# Substitutions in a minibinder against a Nonomuraea arginase family protein

The starting design is a 73-residue minibinder that rests against a largely helical patch of its target, an arginase family protein from Nonomuraea.

Target sequence: MRKVRVIVVDYDGGTKVPGSGGSSPAWHVVLEDLPISLRAHIAGQLTISRSLGRYIPSMVRFAIGDCLRDGLSPLLLGGDHSLSYATAWAARECVGTLAVVHADAHHDSYQVPYLSNYSFAYHAGRDFGHQWHGVGWRHEPDQLRSRRLEYDVRGPSWLSFDFDYFDPEIFPAVRFPVPGPGGTPEDLDATIDRMKGPLLGVDLLEWMPAPGAENSDLVMRTVVRALEAVLR

Starting binder sequence: MKTVTSKNGEPKAYIFFLAAIAQGVDLEEFLTEGVIVEDKDTGERYRVYAVLINDDPEDEDDWIDEIITERLN

Structure prediction before any mutation:
């Protein structure tokens, strides 16, 4: 059975919109509360210091690559979605091209020359050649995607998850809530069930834990589902 | 006496970097000069330094390509 390494990171360098709360303390609470049966499969945990500033994505790339070379599945618990450029890079180098299932309210493929939380998918697609499967995209009228995969994804895969995928009526703790109907926990379950090959890694991103906007039960459910999917 | 090197920040190399930062080494000092890490029990000494993709520490969009660890003694 494949073991998991957890990587916790708080990073807003991919956005110019201030107000991202520090997610790392809240991620540590979630991890402390994980069911014992799942914690037994966590082989290690790394927290990447906020003091690394603009080099946090480089450390994410190194930590993800290290994890893959050790034969472990990384679970990245992080900041903004630009970090998925770093995970896609490490995956390409260590395991080759795979299927990225990008669950998000936004397509994040804006063609600008810089890396951001709204352009990372454009750059990752151009640079690394992964198969890109959008789920839950609802922000741009010409880029809509079903809230769940409607087809099987075979072969190795990676889940790149933005919490704004969820309907804002059930999960408002995100930087850019997009009106519903949005994804449900059951839609995410159905998508994961369509990912038939090994799930090599998971990015859980764009959570903004703040007083009155916390949804720790749904965050816990999402982490549990991701862990169960990696370990199956 | 071994030199540990990596292209993409092997676990040993980036772990030394993280340890140096935790001990108060300034990030810009590290990127400019690297750091020497000594094992106090064995006297083993390592030079740890970064290679940037664009080789320009003033480029705020640059990435660390790899972190290199070299045994010195």
């Amino acid at each position: 059975m494949r073991k998991v390494r957890v990587i916790v990171v708080d990073y807003d360098g991919g956005t110019k919109v201030p107000g991202s709360g520090g997610s790392s303390p809240a991620w540590h609470v979630v991890l402390e509360d994980l069911p014992i049966s799942l914690r037994a499969h966590i082989a290690g945990q790394l927290t990447i210091s906020r003091s690394l500033g603009r080099y946090i994505p480089s450390m994410v790339r190194f930590a993800i690559g290290d994890c893959l070379r050790d034969g472990l599945s990384p679970l990245l618990l992080g900041g903004d979605h630009s970090l998925s450029y770093a995970t896609a890079w490490a995956a390409r180098e260590c395991v080759g091209t795979l299927a990225v299932v990008h669950a998000d309210a936004h397509h994040d493929s804006y063609q600008v020359p810089y890396l951001s939380n709204y352009s990372f998918a454009y750059h990752a697609g151009r640079d690394f050649g992964h198969q890109w499967h959008g789920v839950g995209w609802r922000h741009e009228p010409d880029q809509l995607r079903s809230r769940r995969l409607e087809y099987d994804v075979r072969g190795p895969s990676w889940l790149s998850f933005d919490f704004d995928y969820f309907d804002p009526e059930i999960f408002p703790a995100v930087r850019f809530p997009v009106p519903g109907p949005g994804g449900t926990p059951e839609d995410l379950d159905a998508t994961i069930d369509r990912m038939k090959g090994p799930l090599l890694g998971v990015d859980l991103l764009e959570w903004m834990p703040a007083p009155g906007a916390e949804n720790s039960d749904l965050v816990m459910r999402t982490v549990v589902r991701a862990l169960e999917a990696v370990l199956r | 006496m071994k030199t540990v090197t990596s292209k993409n920040g092997e676990p040993k190399a980036y772990i030394f970097f993280l340890a140096a930062i935790a001990q108060g080494v300034d990030l810009e000092e590290f990127l400019t000069e690297g750091v020497i890490v000594e094992d106090k029990d064995t006297g083993e000494r390592y030079r740890v330094y970064a290679v940037l993709i664009n080789d320009d520490p003033e480029d705020e969009d640059d990435w660390i390509d790899e972190i290199i660890t070299e045994r010195l003694n």

All structures and binding outcomes described here are computational estimates, and none has been measured.

From the binder's first helix, Tyr14 lies against target Phe62, Ala63 and Asp66, while Phe17 and Leu18 meet target Met59 and nearby leucines. Leu27 and Leu31, in the second helix, cover target Tyr55. Among the binder's loop residues, Ile53 and Trp63 touch target Trp89, and Ile64 sits against target Tyr55, Ser58 and Phe62. In the fourth strand, Asp65 forms a salt bridge with target Arg61, and Ile67 meets target Met59 and Phe62.

Each trial makes one substitution in the running best, which at first is this design.

## Trial 1: Leu18Met

Leu18Met, in the first helix, makes the design more likely to bind, by the model. Leucine touches target Leu46 and Met59; methionine keeps both and also reaches Ile48 and Leu52. Its longer, flexible side chain probably follows this hydrophobic surface more closely. The variant becomes the running best.

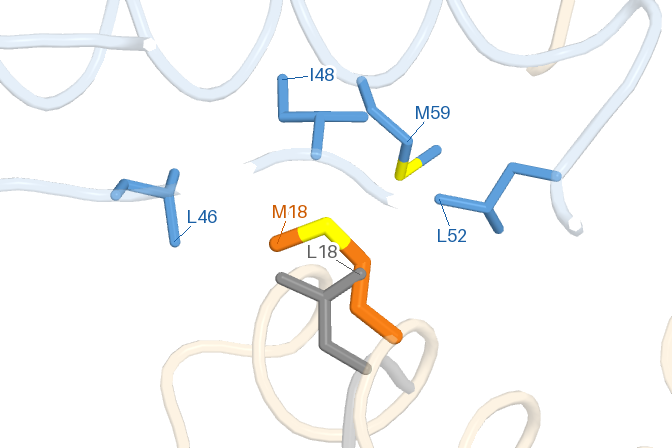
Leu18Met beside target Leu46, Ile48, Leu52 and Met59, with the old side chain in gray, the new one in orange and target residues in blue. Dashes in these pictures mark polar contacts in a single prediction; the discussion ignores those that don't recur across predictions.

## Trial 2: Trp63Phe

The model rates the loop substitution Trp63Phe less likely to bind. Tryptophan spans target Pro57, Ser58, Tyr85, Ala86 and Trp89. Of these, phenylalanine keeps only Tyr85 and Trp89, though it adds target Leu115. New hydrogen bonds, from binder Asp61 to target Leu115 and binder Asp65 to target Arg61, apparently cannot make up for the smaller ring. Trp63 stays.

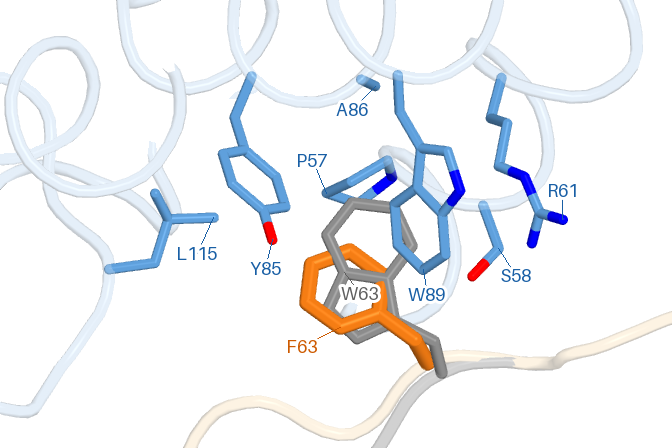
Trp63Phe among target Pro57, Ser58, Tyr85, Ala86, Trp89 and Leu115.

## Trial 3: Ile64Gln

With Ile64Gln, at the next loop position, predicted binding becomes far less likely. In the running best, isoleucine lies against target Tyr55 and Phe62, and its backbone hydrogen-bonds to target Ser58. The variant cannot be placed reliably, so its contacts are unknown. A polar amide plausibly suits these aromatic neighbors poorly, and Ile64 is retained.

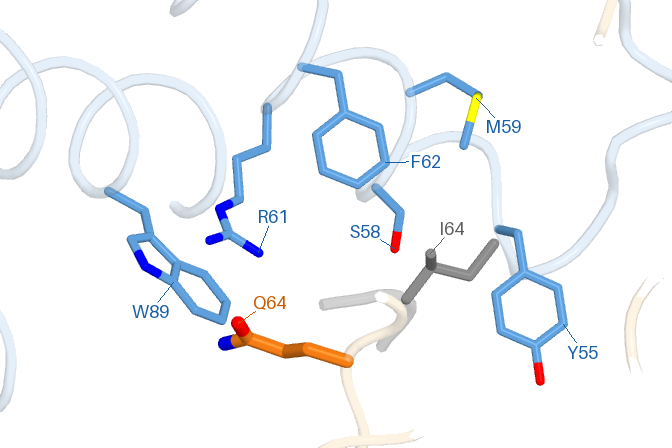
Ile64Gln, with the variant laid onto the earlier design's pose, near target Tyr55, Ser58 and Phe62.

## Trial 4: Asp39Asn

Asp39Asn, in the second strand, leaves the modelled chance of binding about the same. Neither residue has a lasting contact with the target, which may be why removing the charge matters little. Binder Ile67 loses touch with target Met59 at no evident cost. The substitution is not carried forward.

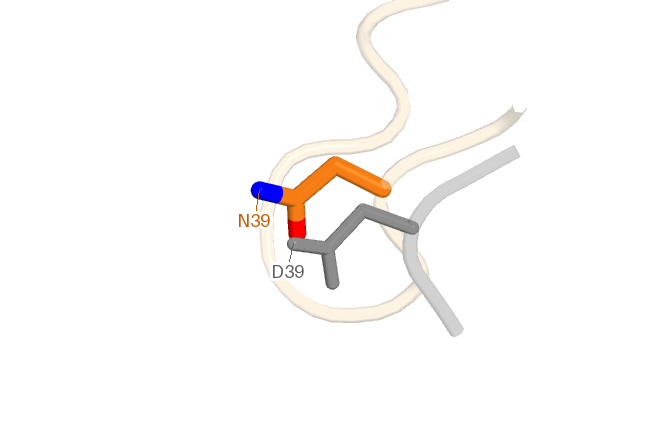
Asp39Asn, with no target residue close enough to be drawn.

## Trial 5: Lys12Tyr

A design with Lys12Tyr, in the loop before the first helix, is less likely to bind according to the model. Lysine forms salt bridges with target Asp66 and Asp70. Tyrosine still touches Asp66 and hydrogen-bonds to Asp70, but it is neutral. This acidic spot appears to favor a positive charge, and Lys12 stays.

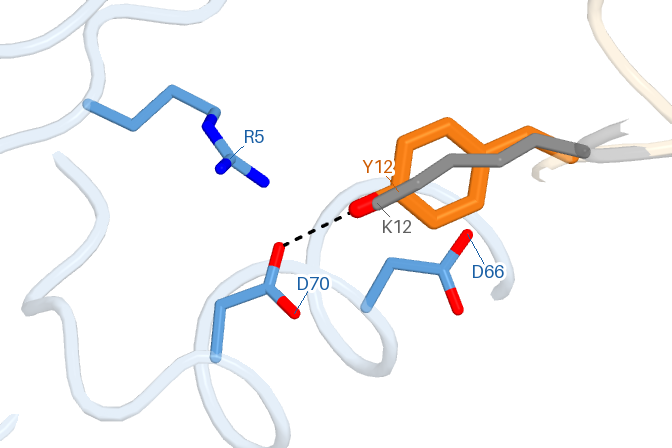
Lys12Tyr beside target Arg5, Asp66 and Asp70.

## Trial 6: Tyr14Phe

The prediction is essentially unchanged by Tyr14Phe in the first helix. Removing the hydroxyl removes a hydrogen bond to target Asp66, but the ring still covers target Phe62, Ala63 and Asp66, and now meets Leu46. Either the ring does most of the work or the added contact offsets the lost bond. The running best keeps Tyr14.

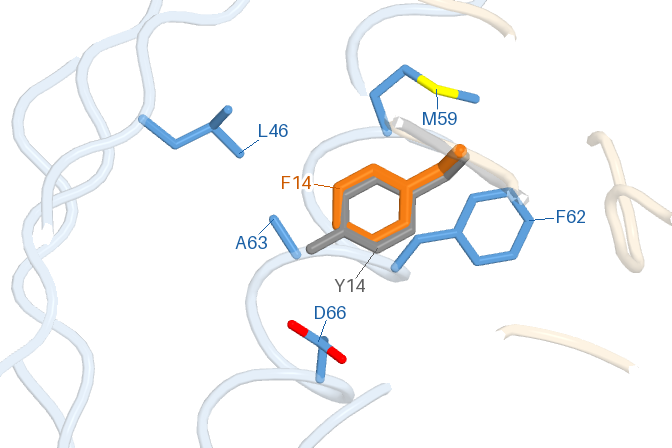
Tyr14Phe with target Leu46, Met59, Phe62, Ala63 and Asp66.

## Trial 7: Ile67Glu

Ile67Glu, in the fourth strand, is computed to be far less likely to bind. Isoleucine rests on target Met59 and Phe62, whereas the model finds no dependable arrangement for the variant. A likely reason is the cost of stripping water from a carboxylate to press it against nonpolar side chains. Ile67 remains.

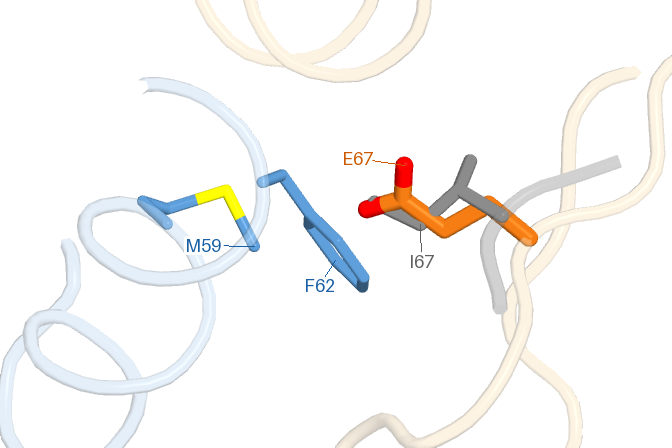
Ile67Glu, with the variant laid onto the earlier design's pose, beside target Met59 and Phe62.

## Trial 8: Asp65Arg

After Asp65Arg, in the same strand, the design is about as likely to bind as before, by the model. Aspartate's salt bridge with target Arg61 disappears, and arginine only grazes target Arg61 and Phe62. That a charge reversal is tolerated suggests the bridge contributes little, as is common for ion pairs open to water. Asp65 is kept.

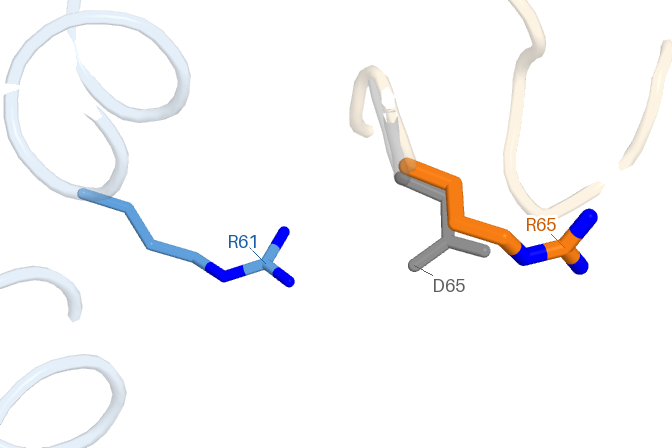
Asp65Arg next to target Arg61.

## Trial 9: Glu29Asp

Glu29Asp, in the second helix, makes binding far more likely in the model. The side chain shortens by one methylene and keeps its charge, and neither version holds a contact with the target.

The differences appear elsewhere. Binder Phe17 and Ile21 gain contact with target Tyr55 as binder Leu31 loses it. Phe17 also leaves target Leu52, and Met18 leaves target Leu46. The helices may settle more favorably around Tyr55, although the contacts do not show how the shorter side chain would cause this. The running best now carries Leu18Met and Glu29Asp.

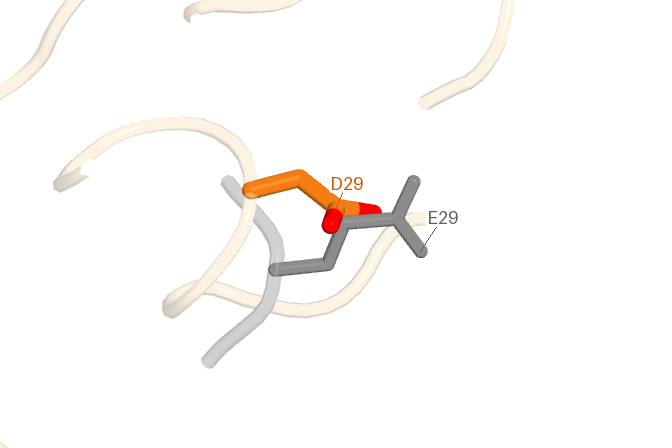
Glu29Asp, with the old binder laid onto the new pose and no target residue near enough to draw.

## Trial 10: Ile53Asp

The loop substitution Ile53Asp sharply lowers the predicted likelihood of binding. Isoleucine lies against target Trp89, which aspartate scarcely reaches. Binder Met18 regains target Leu46, but binder Lys12, Asp59 and Asp65 lose polar links to target Asp70, Arg54 and Arg61, respectively. Losing a hydrophobic partner for the indole ring seems to unsettle the wider interface. Ile53 stays.

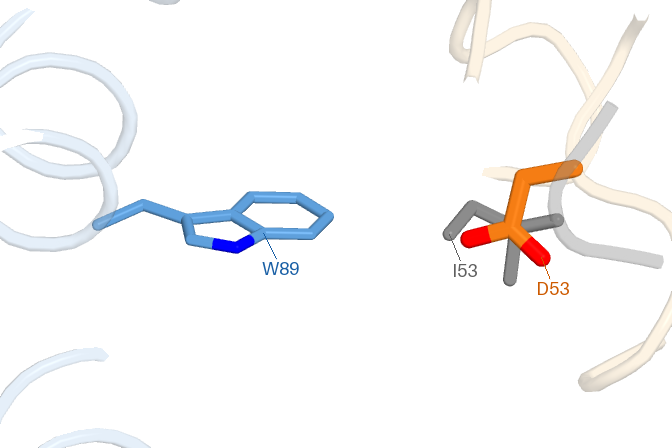
Ile53Asp beside target Trp89.

## Trial 11: Glu66Lys

By the model, Glu66Lys in the fourth strand leaves the design less likely to bind. Both side chains merely brush target Phe62, so the contacts do not explain the decline. Glu66 is retained.

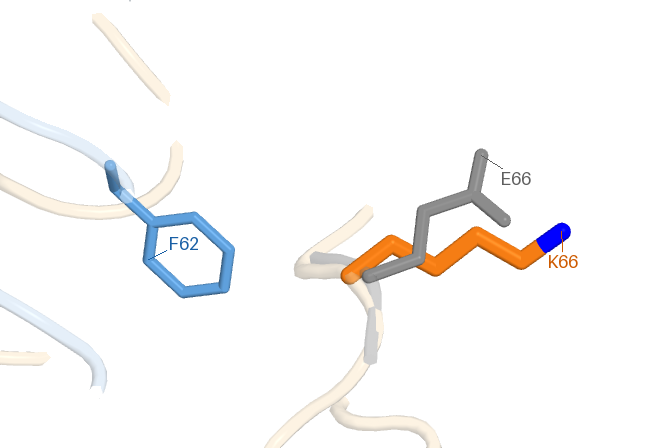
Glu66Lys near target Phe62.

## Trial 12: Pro57Ser

Pro57Ser, in a binder loop, gives a design predicted to be far less likely to bind. The backbones of binder Pro57 and Asp59 hydrogen-bond to target Arg54. With serine these bonds vanish, although binder Met18 regains target Leu46. Proline's ring restricts the backbone and may hold the loop in the shape that meets Arg54. The proline stays.

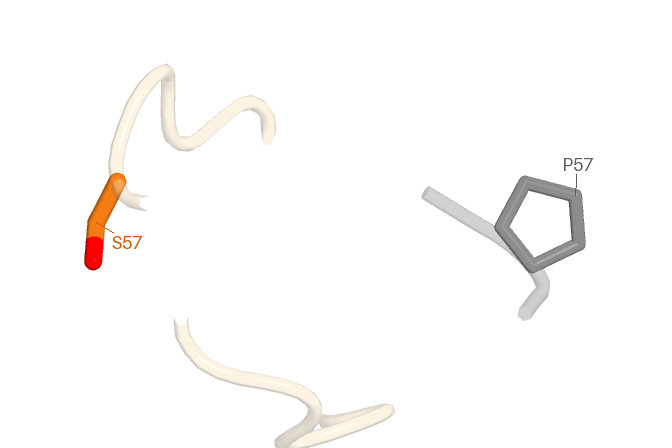
Pro57Ser, with the old binder laid onto the new pose and no target residue within drawing distance.

## Trial 13: Thr69Ser

The computed likelihood of binding falls with Thr69Ser, in the fourth strand. Neither residue steadily touches the target, and the contacts gained elsewhere, binder Met18 with target Leu46 and binder Ile67 with target Met59, do not account for the fall. Threonine's beta branch generally favors strands, so it may support the fold. Thr69 is kept.

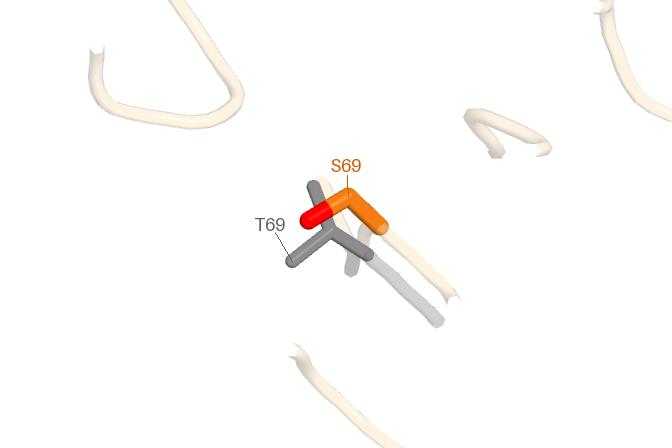
Thr69Ser, with no target residue close enough to appear.

## Trial 14: Leu27Tyr

Leu27Tyr, in the second helix, is less likely to bind than the running best, by the model. Leucine touches target Tyr55. Tyrosine keeps that contact, adds target Leu52, and hydrogen-bonds to the backbone of target Ser51 and Leu52. Some earlier hydrophobic contacts also return, but binder Ile21 loses target Tyr55 and binder Asp65 loses its salt bridge. The bulkier ring may gain its own contacts by shifting the binder into a poorer position. Leu27 remains.

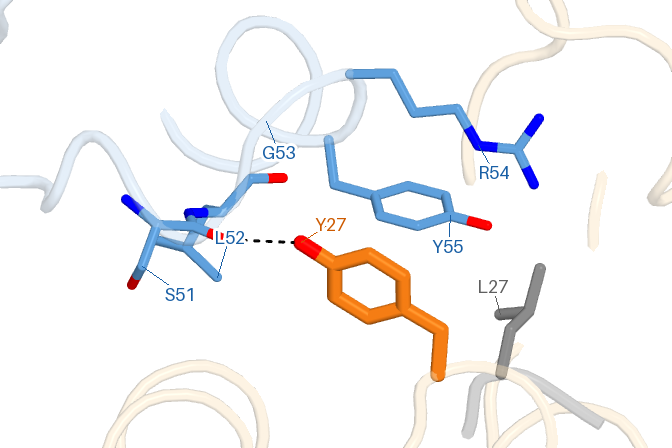
Leu27Tyr alongside target Ser51, Leu52, Gly53, Arg54 and Tyr55.

## Trial 15: Glu10Arg

The model finds binding less likely with the loop substitution Glu10Arg. Neither side chain engages the target consistently. Binder Met18 regains target Leu46, while binder Phe17 and Ile21 lose target Tyr55, and binder Asp59 loses its bond to target Arg54. The charge reversal seems to act indirectly, and Glu10 stays.

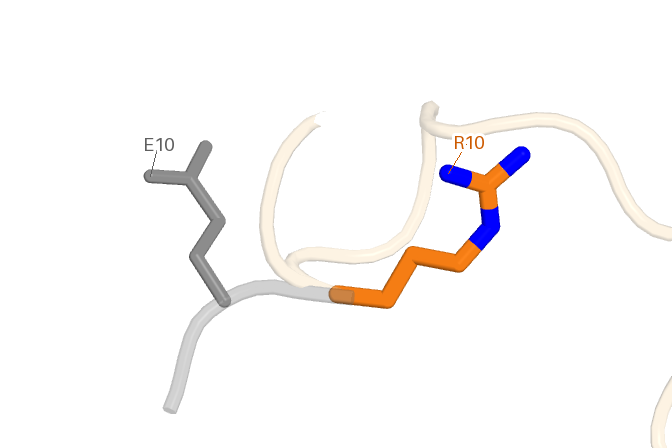
Glu10Arg, with the old binder laid onto the new pose and no target residue close enough to show.

## Trial 16: Met18Ile

With Met18Ile in the first helix, the design is far less likely to bind, according to the model. Methionine reaches target Ile48, Leu52 and Met59, while isoleucine meets only Leu46 and Met59, as the original leucine did. Target Tyr55 exchanges binder Phe17 and Ile21 for Leu31, and binder Ile64 loses a backbone hydrogen bond to target Arg61. All three residues tried here are hydrophobic, so methionine's advantage probably lies in its reach and unbranched shape. Met18 is retained.

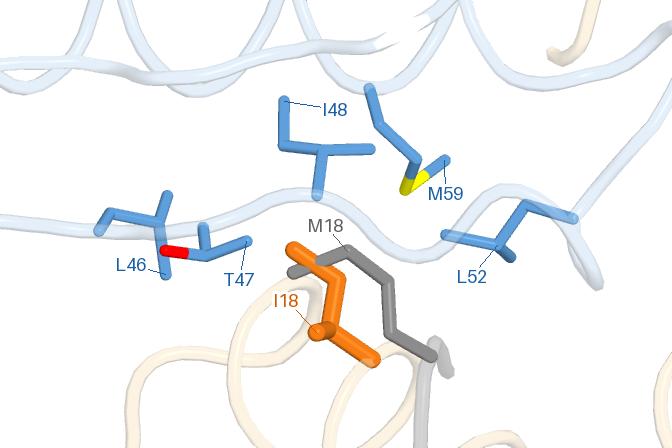
Met18Ile among target Leu46, Thr47, Ile48, Leu52 and Met59.

## Trial 17: Pro57Leu

Pro57Leu lowers the modelled likelihood of binding. This loop position loses its backbone hydrogen bond to target Arg54, and leucine instead touches target His123. The decline is smaller than with serine, perhaps because the new contact partly compensates. Both results fit a role for proline in shaping the loop, and it stays.

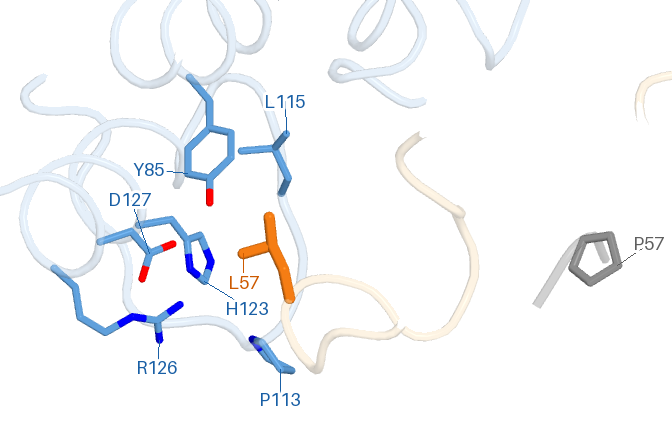
Pro57Leu, with the old binder laid onto the new pose, near target Tyr85, Leu115, His123 and Arg126.

## The final design and what the target favors

The overall best design carries Leu18Met and Glu29Asp. By the model, it is far more likely to bind than the starting design, and its interface is predicted with confidence.

Final binder sequence: MKTVTSKNGEPKAYIFFMAAIAQGVDLEDFLTEGVIVEDKDTGERYRVYAVLINDDPEDEDDWIDEIITERLN

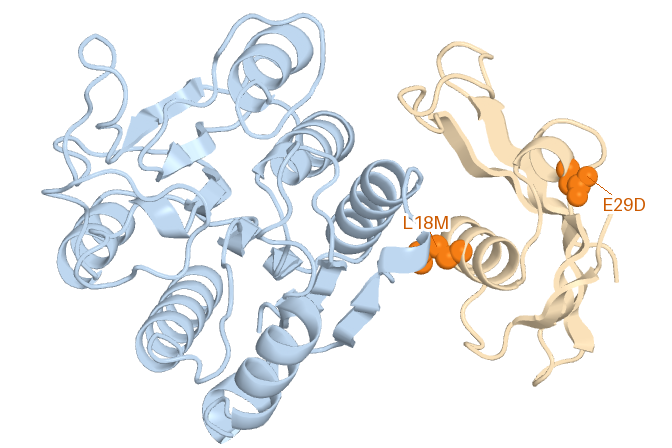
The whole final complex, with the target in pale blue, the binder in pale orange and the side chains that differ from the start as orange spheres.

The predictions favor a binder that covers the target's nonpolar surface with closely fitting side chains. They prefer flexible methionine at binder position 18, against target Ile48, Leu52 and Met59, and a large tryptophan ring at 63, reaching from target Pro57 to Trp89. Hydrophobic isoleucines suit position 53, against target Trp89, and positions 64 and 67, against target Phe62. Either tyrosine or phenylalanine serves at 14. Aspartate is preferred at 29, and it accompanies an arrangement in which binder Phe17, Ile21 and Leu27 gather around target Tyr55.

Among polar contacts, the predictions favor a positive lysine at binder position 12, facing target Asp66 and Asp70, and proline at 57, where the loop backbone meets target Arg54. The salt bridge from binder Asp65 appears dispensable.

They disfavor polar or charged replacements for the interface isoleucines, branched side chains at 18, a smaller ring at 63 and a bulky tyrosine at 27. They also disfavor charge reversals at 10 and 66 and serine at 69, so a position with little or no target contact is not necessarily free to change.